Side-chain replacements in a nanobody against a PIN domain protein

The target was a PIN domain-containing protein from Pseudomonadota: MRVILDTNILLSGLLSPCGLPARLIDAWLDRRFVLVSHPIQIDEFRTVSRRDKIRNLVRPSEAGRLVNQIAALAEMPSRLPQVQRSRDPRDDFLLALCEAGSADRLVTGDKDDLLSLRHHGASRIVTAATFAKEIDL

The starting nanobody, numbered sequentially along its chain, was: QVKLEESGGGLVQAGRSLRLSCAASEHISSFEAMGWFRQAPGKERESVAVIFSSDGGASYADSVKGRFTISRDNAKKTLYLQMNSLKPEDTAVYYCAAILDLVKEEISWGQGTQVTVSS

Predicted structure:
């Protein structure tokens, strides 16, 4: 199964080591699914993790380690199609990544913009809780 | 901006309990997560307990697991931390946080409430 984790899900995994987002990251590292990512997402994650307000919530060393793991282990399609399905370029990037990476799932908490779409092509857009249940986590 | 107001801190003997409250100015079901964080003198702020809106699931630091319970009351817009079997190492300023969106930096913090646990 090929899965995109929204950048907020990745950051939330570092808020608490025992929370559901962290357990999804651990499931990925245990090879329960293939993570699809892109240098654009890695750059966004790195930039956000270095902001002063975020450093109070997320340890820089743990963010750096996760960046290195994603860069080394995730599948990274090289070419993204043009997608204009939302008002937010960040959401359109994730939808483009769904296409380029042939993602089966996009995992996000964005109820109004992404979850309301329910799917993008063959990619289902689901919450972390729904996805965790699907993989018996 | 979401406003958060902590209460319930104080001085308490080891082995006793405290309950912290955090009143929010907005519906707490709309946040991605809420949590309790603490900072002891000379130390970095650390996560204590986080509750995620996606599944209502709670997560705890290993040092407090089994002793602390995070909960929320959506009708009262309030987050709670029940702290049982308190230890001197739990002494810190406790902060409530509401997280709407980490990428957009939509994070609100309370002013903090002091918890002091004496031997």
């Amino acid at each position: 199964m090929r899965v995109i984790l929204d950048t907020n899900i990745l950051l939330s995994g570092l808020l608490s080591p025992c929370g559901l987002p962290a357990r999804l990251i651990d499931a990925w590292l245990d090879r329960r699914f293939v993570l699809v990512s892109h240098p654009i997402q890695i750059d966004e994650f790195r930039t956000v993790s270095r902001r002063d307000k975020i450093r109070n919530l997320v340890r820089p060393s743990e963010a750096g380690r996760l960046v290195n793991q994603i860069a080394a282990l995730a599948e990274m399609p090289s070419r993204l199609p043009q997608v204009q399905r939302s008002r937010d370029p960040r959401d359109d990037f994730l939808l483009a990544l769904c296409e380029a990476g042939s993602a089966d799932r996009l995992v996000t908490g964005d109820k109004d913009d992404l979850l309301s779409l329910r799917h993008h092509g063959a990619s289902r857009i689901v919450t972390a809780a729904t996805f965790a249940k699907e993989i018996d986590l | 901006q979401v406003k958060l107001e902590e209460s319930g801190g104080g001085l308490v003997q080891a082995g006793r309990s405290l309950r912290l409250s955090c009143a929010a100015s907005e519906h707490i079901s709309s946040f991605e997560a809420m949590g309790w964080f603490r900072q002891a003198p000379g130390k970095e702020r650390e996560s204590v307990a986080v509750i995620f809106s996606s599944d209502g699931g709670a997560s705890y630091a290993d040092s407090v697991k089994g002793r602390f319970t995070i909960s929320r009351d959506n009708a009262k817009k309030t987050l709670y931390l029940q702290m049982n079997s308190l230890k001197p190492e739990d002494t810190a300023v406790y902060y409530c946080a509401a997280i709407l969106d980490l990428v957009k930096e939509e994070i609100s913090w309370g002013q903090g409430t002091q918890v002091t646990v004496s031997s």

All structures and binding outcomes here were estimated by computation, and none was measured.

1. L100K was predicted to stabilize the complex and became the template, the best design so far. Neither leucine nor lysine at this CDR3 position touched the target consistently, so direct contacts did not explain the gain. Elsewhere, binder Asp55 formed a salt bridge with target Arg23, and target Asn8 exchanged hydrogen bonds with binder Asp101 and Val103 for a bond with Glu32.

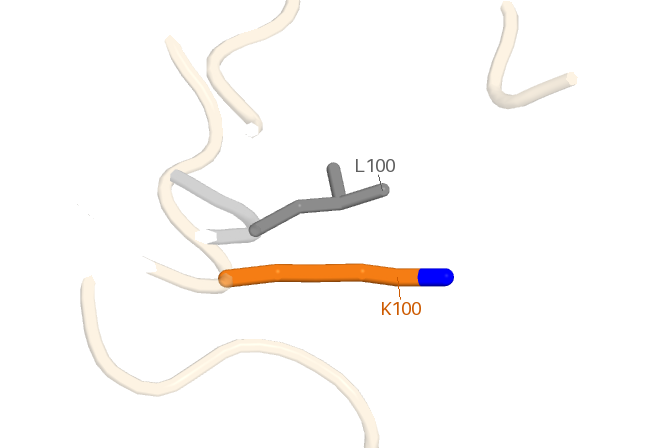
L100K, with the old side chain gray and the new one orange; target residues, blue in close-ups, are too distant to appear here. Here and below, any dashes link polar atoms that lie close in one sampled model; the text follows the consensus of the predictions, so the two can differ.

2. S54T ranked level with the template and was not kept. Serine and threonine at this CDR2 position both only grazed target Leu20, so the added methyl group apparently had little to rest against.

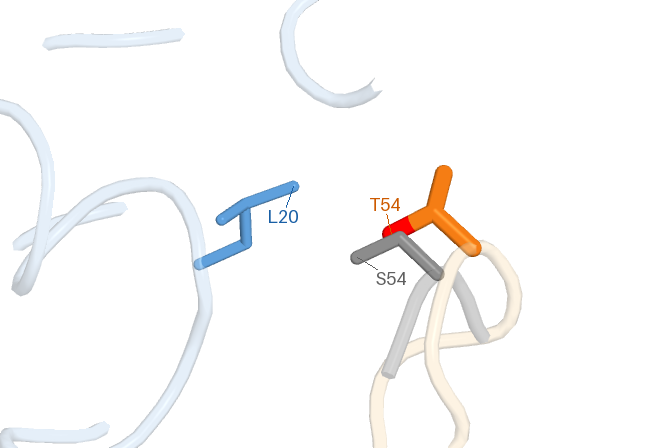
S54T beside target Leu20.

3. A33S/F52S scored about the same as the template, which stayed. CDR1 residue 33 just brushed target Leu15 in either form. In CDR2, Phe52 had covered target Ser12, Leu15, Ser16, Gly19 and Pro21, whereas serine merely skimmed Gly19 and Leu20. Binder Ser59 gained a hydrogen bond to the backbone of target Cys18, but the contacts did not clearly explain why losing the ring was tolerated.

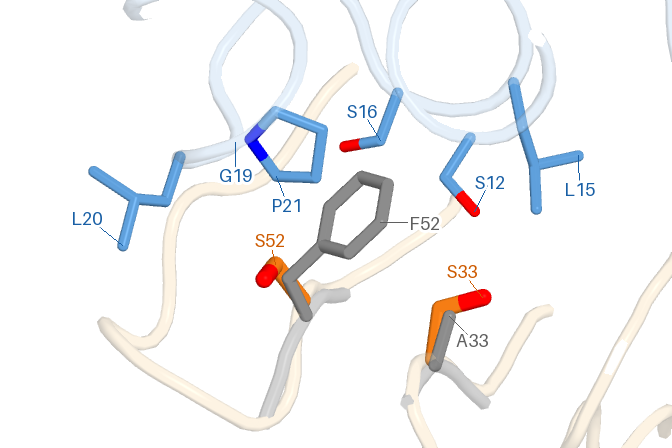
A33S/F52S with target Ser12, Leu15, Ser16, Gly19, Leu20 and Pro21.

4. D101N left predicted binding essentially unchanged and was set aside. Both side chains at this CDR3 position made only glancing contact with target Asn8, suggesting that the negative charge contributed little in this template.

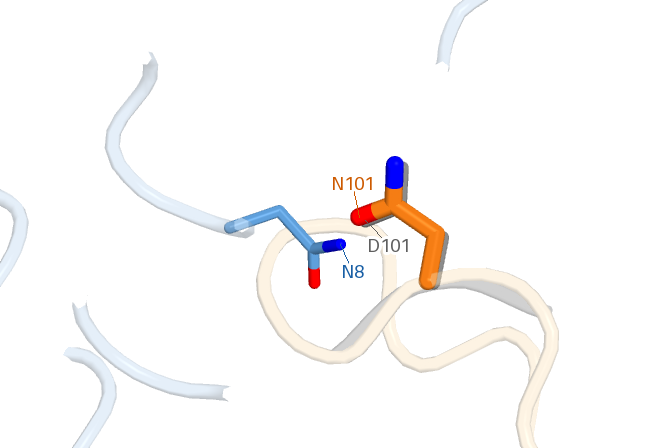
D101N beside target Asn8.

5. D55E performed much like the template in silico and was not adopted. Asp55 in CDR2 had formed a salt bridge with target Arg23, while the longer glutamate found no lasting partner. Binder Glu32 lost its hydrogen bonds to target Asn8 and Ser12, but Asp101 and Val103 regained theirs to Asn8, perhaps balancing the losses.

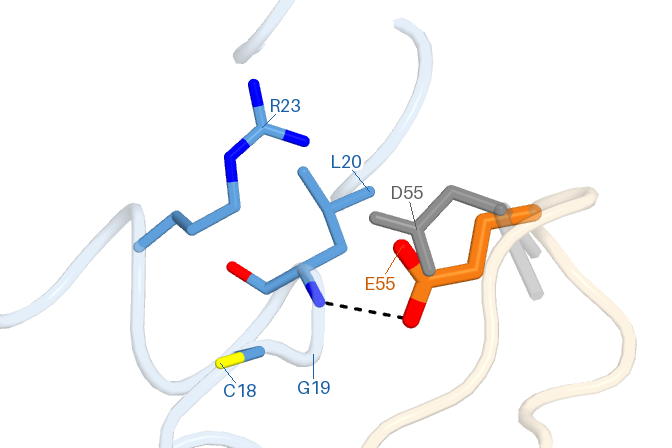
D55E with target Cys18, Gly19, Leu20 and Arg23.

6. L102F/E105D outperformed the template in silico and replaced it. In CDR3, Phe102 kept the leucine's contacts with target Leu11, Ser12, Leu15 and Ile54, also lay against Asn8, and added a backbone hydrogen bond to Arg51. The shorter Asp105 still touched target Arg51 but lost the salt bridge, while binder Asp101 gained one with target Arg90. A broad ring plausibly filled this largely hydrophobic patch better, although the pair could not separate the effects of its replacements.

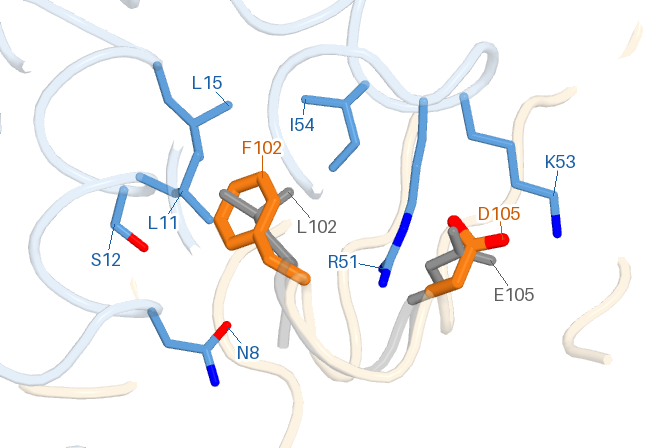
L102F/E105D with target Asn8, Leu11, Ser12, Leu15, Arg51, Lys53 and Ile54.

7. S30N/S54W/I99Y was predicted to bind worse and was discarded. Asn30 in CDR1 lost the serine's faint contact with target Lys111, and Tyr99 in CDR3 lost the isoleucine's contact with target Leu57. Trp54 reached target Asn8, Ser12, Pro21 and Gly109, where serine had only brushed Ala128 and Ala129. The nanobody also moved, bringing its framework Glu44 near target Asp52, another negative charge. The added bulk may have forced a poorer fit, but no single replacement could be blamed.

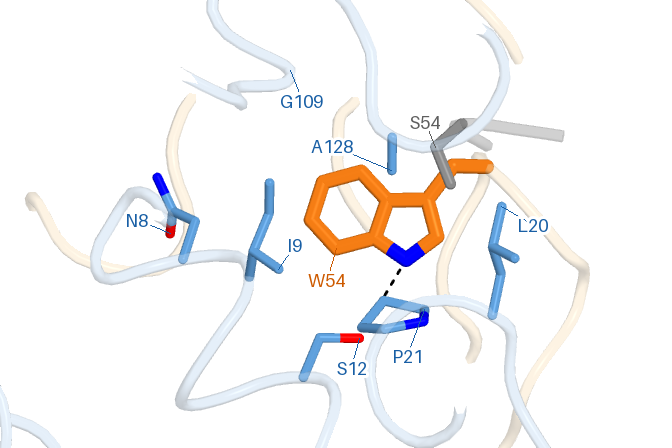
S54W with target Asn8, Ile9, Ser12, Leu20, Pro21, Gly109 and Ala128.

8. S54Y/S59H/I107L scored below the template and was dropped. Tyr54 rested against target Leu20, Pro21 and Ala128. His59 in CDR2 kept the serine's hydrogen bond to the target Cys18 backbone but lost those to Ser16 and Gly19. Leu107 in CDR3 gave up the isoleucine's contact with target Leu57 and gained a backbone hydrogen bond to Lys53. The salt bridge from binder Asp101 to target Arg90 also vanished. Together, these losses may have outweighed the new contacts.

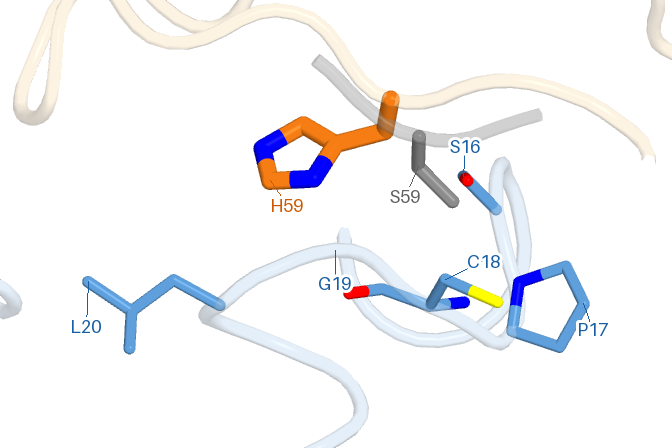
S59H with target Ser16, Pro17, Cys18, Gly19 and Leu20.

9. E32Y neither raised nor lowered the ranking appreciably, so the template kept its glutamate. In CDR1, Glu32 had touched target Asn8 and hydrogen-bonded to Ser12. Tyrosine kept the Asn8 contact and bonded instead to target Asp6 and the backbones of Gly109 and Asp110. Binder Asp101 again lost its salt bridge to target Arg90, so the new bonds may simply have offset old ones.

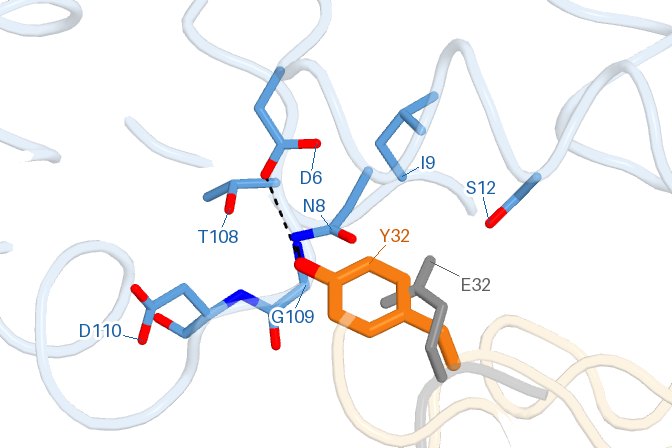
E32Y with target Asp6, Asn8, Ile9, Ser12, Thr108, Gly109 and Asp110.

10. F102Y was predicted to bind about as well as the template and was not carried forward. The ring retained most of its contacts but left target Leu15. Tyr102 gained a hydrogen bond to target Ser12 as binder Glu32 lost its own. The site seemed to accept a hydroxyl on the ring without rewarding it.

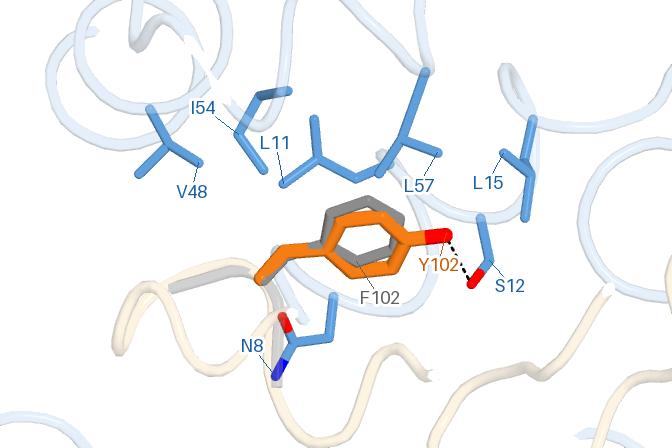
F102Y with target Asn8, Leu11, Ser12, Leu15, Val48, Ile54 and Leu57.

11. E32Y/D101S/I107Y ranked better and became the new template. Tyr32 lay against target Asn8, Ser12 and Gly109, hydrogen-bonding to Ser12 and the Asn8 backbone. Ser101 preserved the aspartate's hydrogen bond to target Asn8 without the Arg90 salt bridge. Tyr107 touched only target Lys53, where isoleucine had also reached Ile54 and Leu57. The nanobody settled differently, with framework Phe37 against target Lys53 and framework Glu46 bonded to target Asn56. Since E32Y alone had been neutral, the gain probably required one or both of the other replacements.

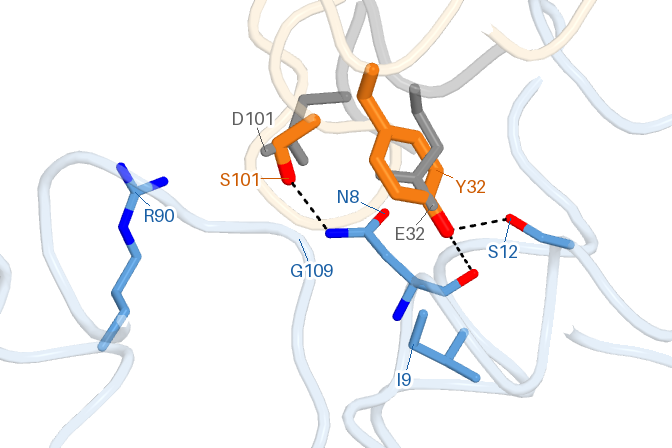
E32Y/D101S with target Asn8, Ile9, Ser12, Arg90 and Gly109.

12. Y32F/F102D was predicted to destabilize the complex severely and was rejected. No reliable binding arrangement emerged, so new contacts could not be assigned. Chemically, Phe32 lacked the tyrosine's hydrogen-bonding hydroxyl, and Asp102 put a charge where a ring had met target Leu11 and Ile54. Either change could have contributed.

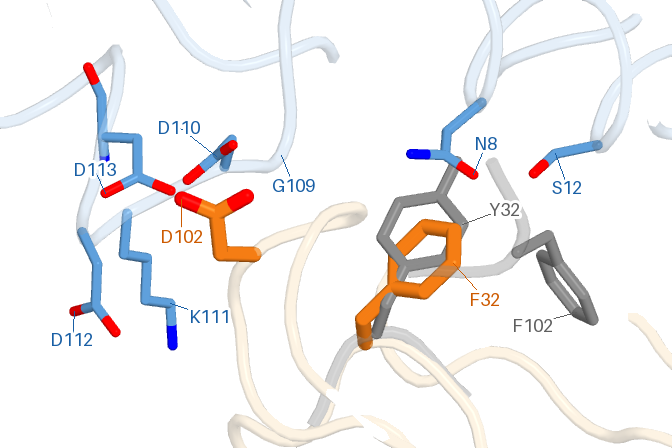
Y32F/F102D laid onto the earlier design's pose, with target Asn8, Ser12 and Gly109 through Asp113.

13. S59F/F102L ranked far worse, leaving the template in place. Phe59 touched target Leu15, Ser16 and Pro17 but lost the serine's hydrogen bond to the Leu15 backbone. Leu102 kept the phenylalanine's backbone bonds and its contacts with target Leu11 and Ile54. The lost bond or a looser fit at 102 may have mattered, though the contacts hardly explained so large a fall.

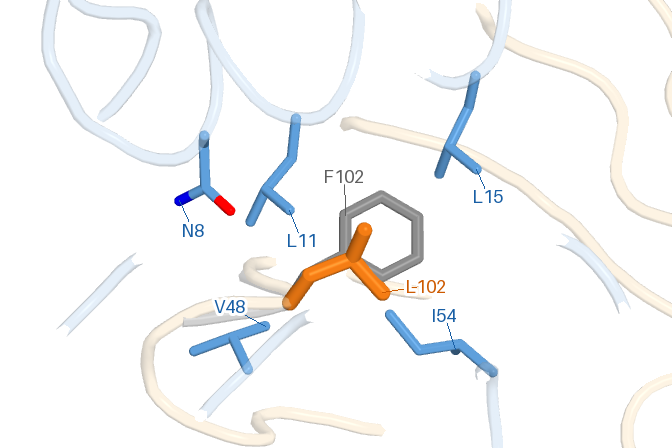
F102L with target Asn8, Leu11, Leu15, Val48 and Ile54.

14. Y107H underperformed the template in silico and was not retained. Tyrosine had rested against target Lys53, which the smaller histidine scarcely reached, and binder Tyr32 lost contact with target Gly109. The larger ring probably gave the lysine's long side chain better support.

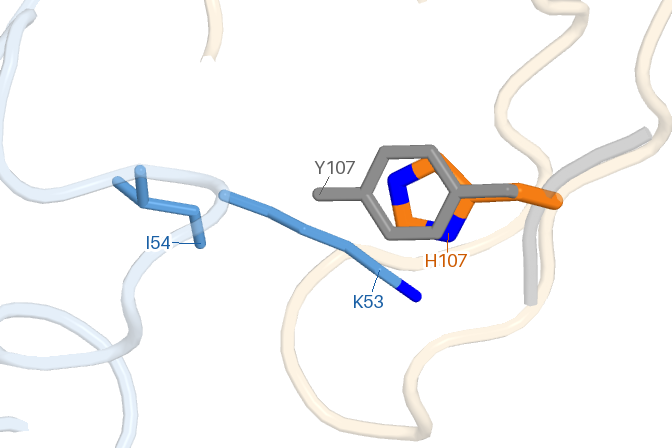
Y107H with target Lys53 and Ile54.

15. V103Y/Y107Q scored far below the template and was abandoned. Val103 in CDR3 had fitted among target Thr7, Asn8, Glu44 and Val48. Tyrosine kept the backbone hydrogen bonds and added a bond to target Asp91, but no longer nestled against Asn8 or Val48, and neighboring binder Phe102 left target Leu11. Gln107 still touched target Lys53. Crowding at 103, loss of the ring at 107, or both could have been responsible.

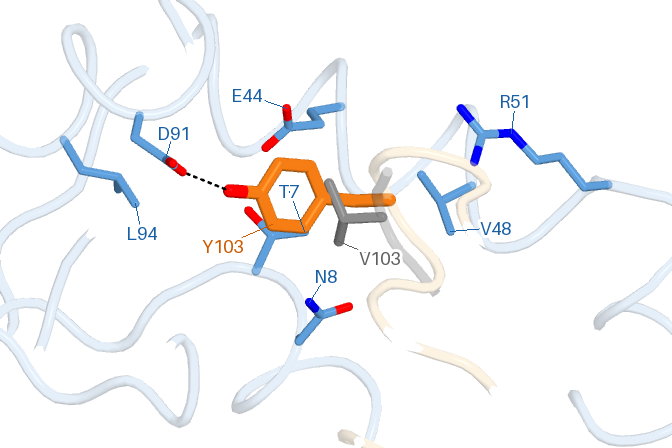
V103Y with target Thr7, Asn8, Glu44, Val48, Arg51, Asp91 and Leu94.

16. F102S was predicted to bind far worse, and the template stood. Serine only grazed target Asn8, losing the ring's contacts with Leu11 and Ile54 and the backbone hydrogen bonds to Asn8 and Arg51. This lone replacement suggested that a large hydrophobic side chain here both filled the patch and held CDR3 in position.

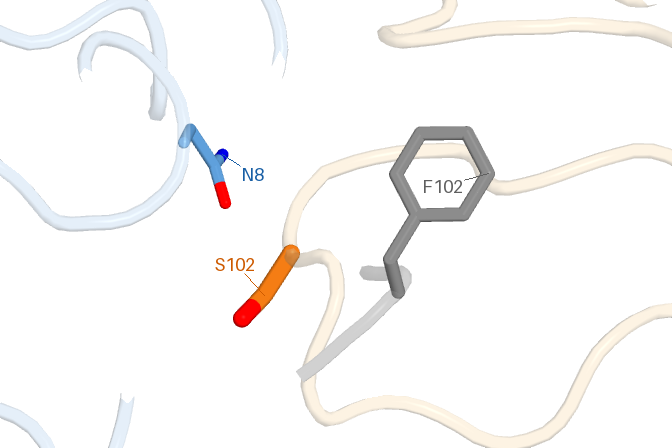
F102S with target Asn8, the old binder laid onto the new pose.

The best design was variant 11, which carried E32Y/L100K/D101S/L102F/E105D/I107Y and ranked far better than the start, with a confidently predicted interface: QVKLEESGGGLVQAGRSLRLSCAASEHISSFYAMGWFRQAPGKERESVAVIFSSDGGASYADSVKGRFTISRDNAKKTLYLQMNSLKPEDTAVYYCAAIKSFVKDEYSWGQGTQVTVSS

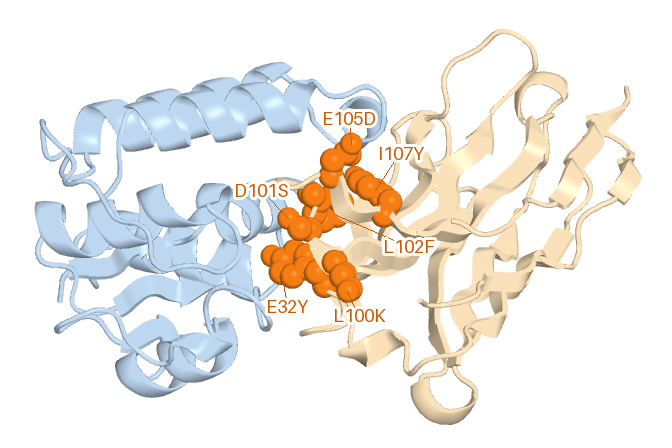
The whole final complex, with the target pale blue, the binder pale orange and side chains that differ from the start as orange spheres.

The predictions favored an interface anchored by CDR3. Binder position 102 was best served by an aromatic ring against target Leu11 and Ile54, beside a compact Val103, with both backbones bonded to target Asn8 and Arg51. Position 107 favored tyrosine over histidine against target Lys53. Lys104, never varied, formed modelled salt bridges with target Asp88, Asp91, Asp110 and Asp113. Tyr32 and Ser101 supplied hydrogen bonds around target Asn8 and Ser12, though they helped only as part of a combination, while Lys100 helped without a clear partner.

The predictions argued most directly against a small polar residue at binder position 102 and histidine at 107. They also disfavored, in combined variants only, a charge at 102 and bulky rings at 54, 59, 99 and 103. Extra contacts alone were no sign of better predicted binding.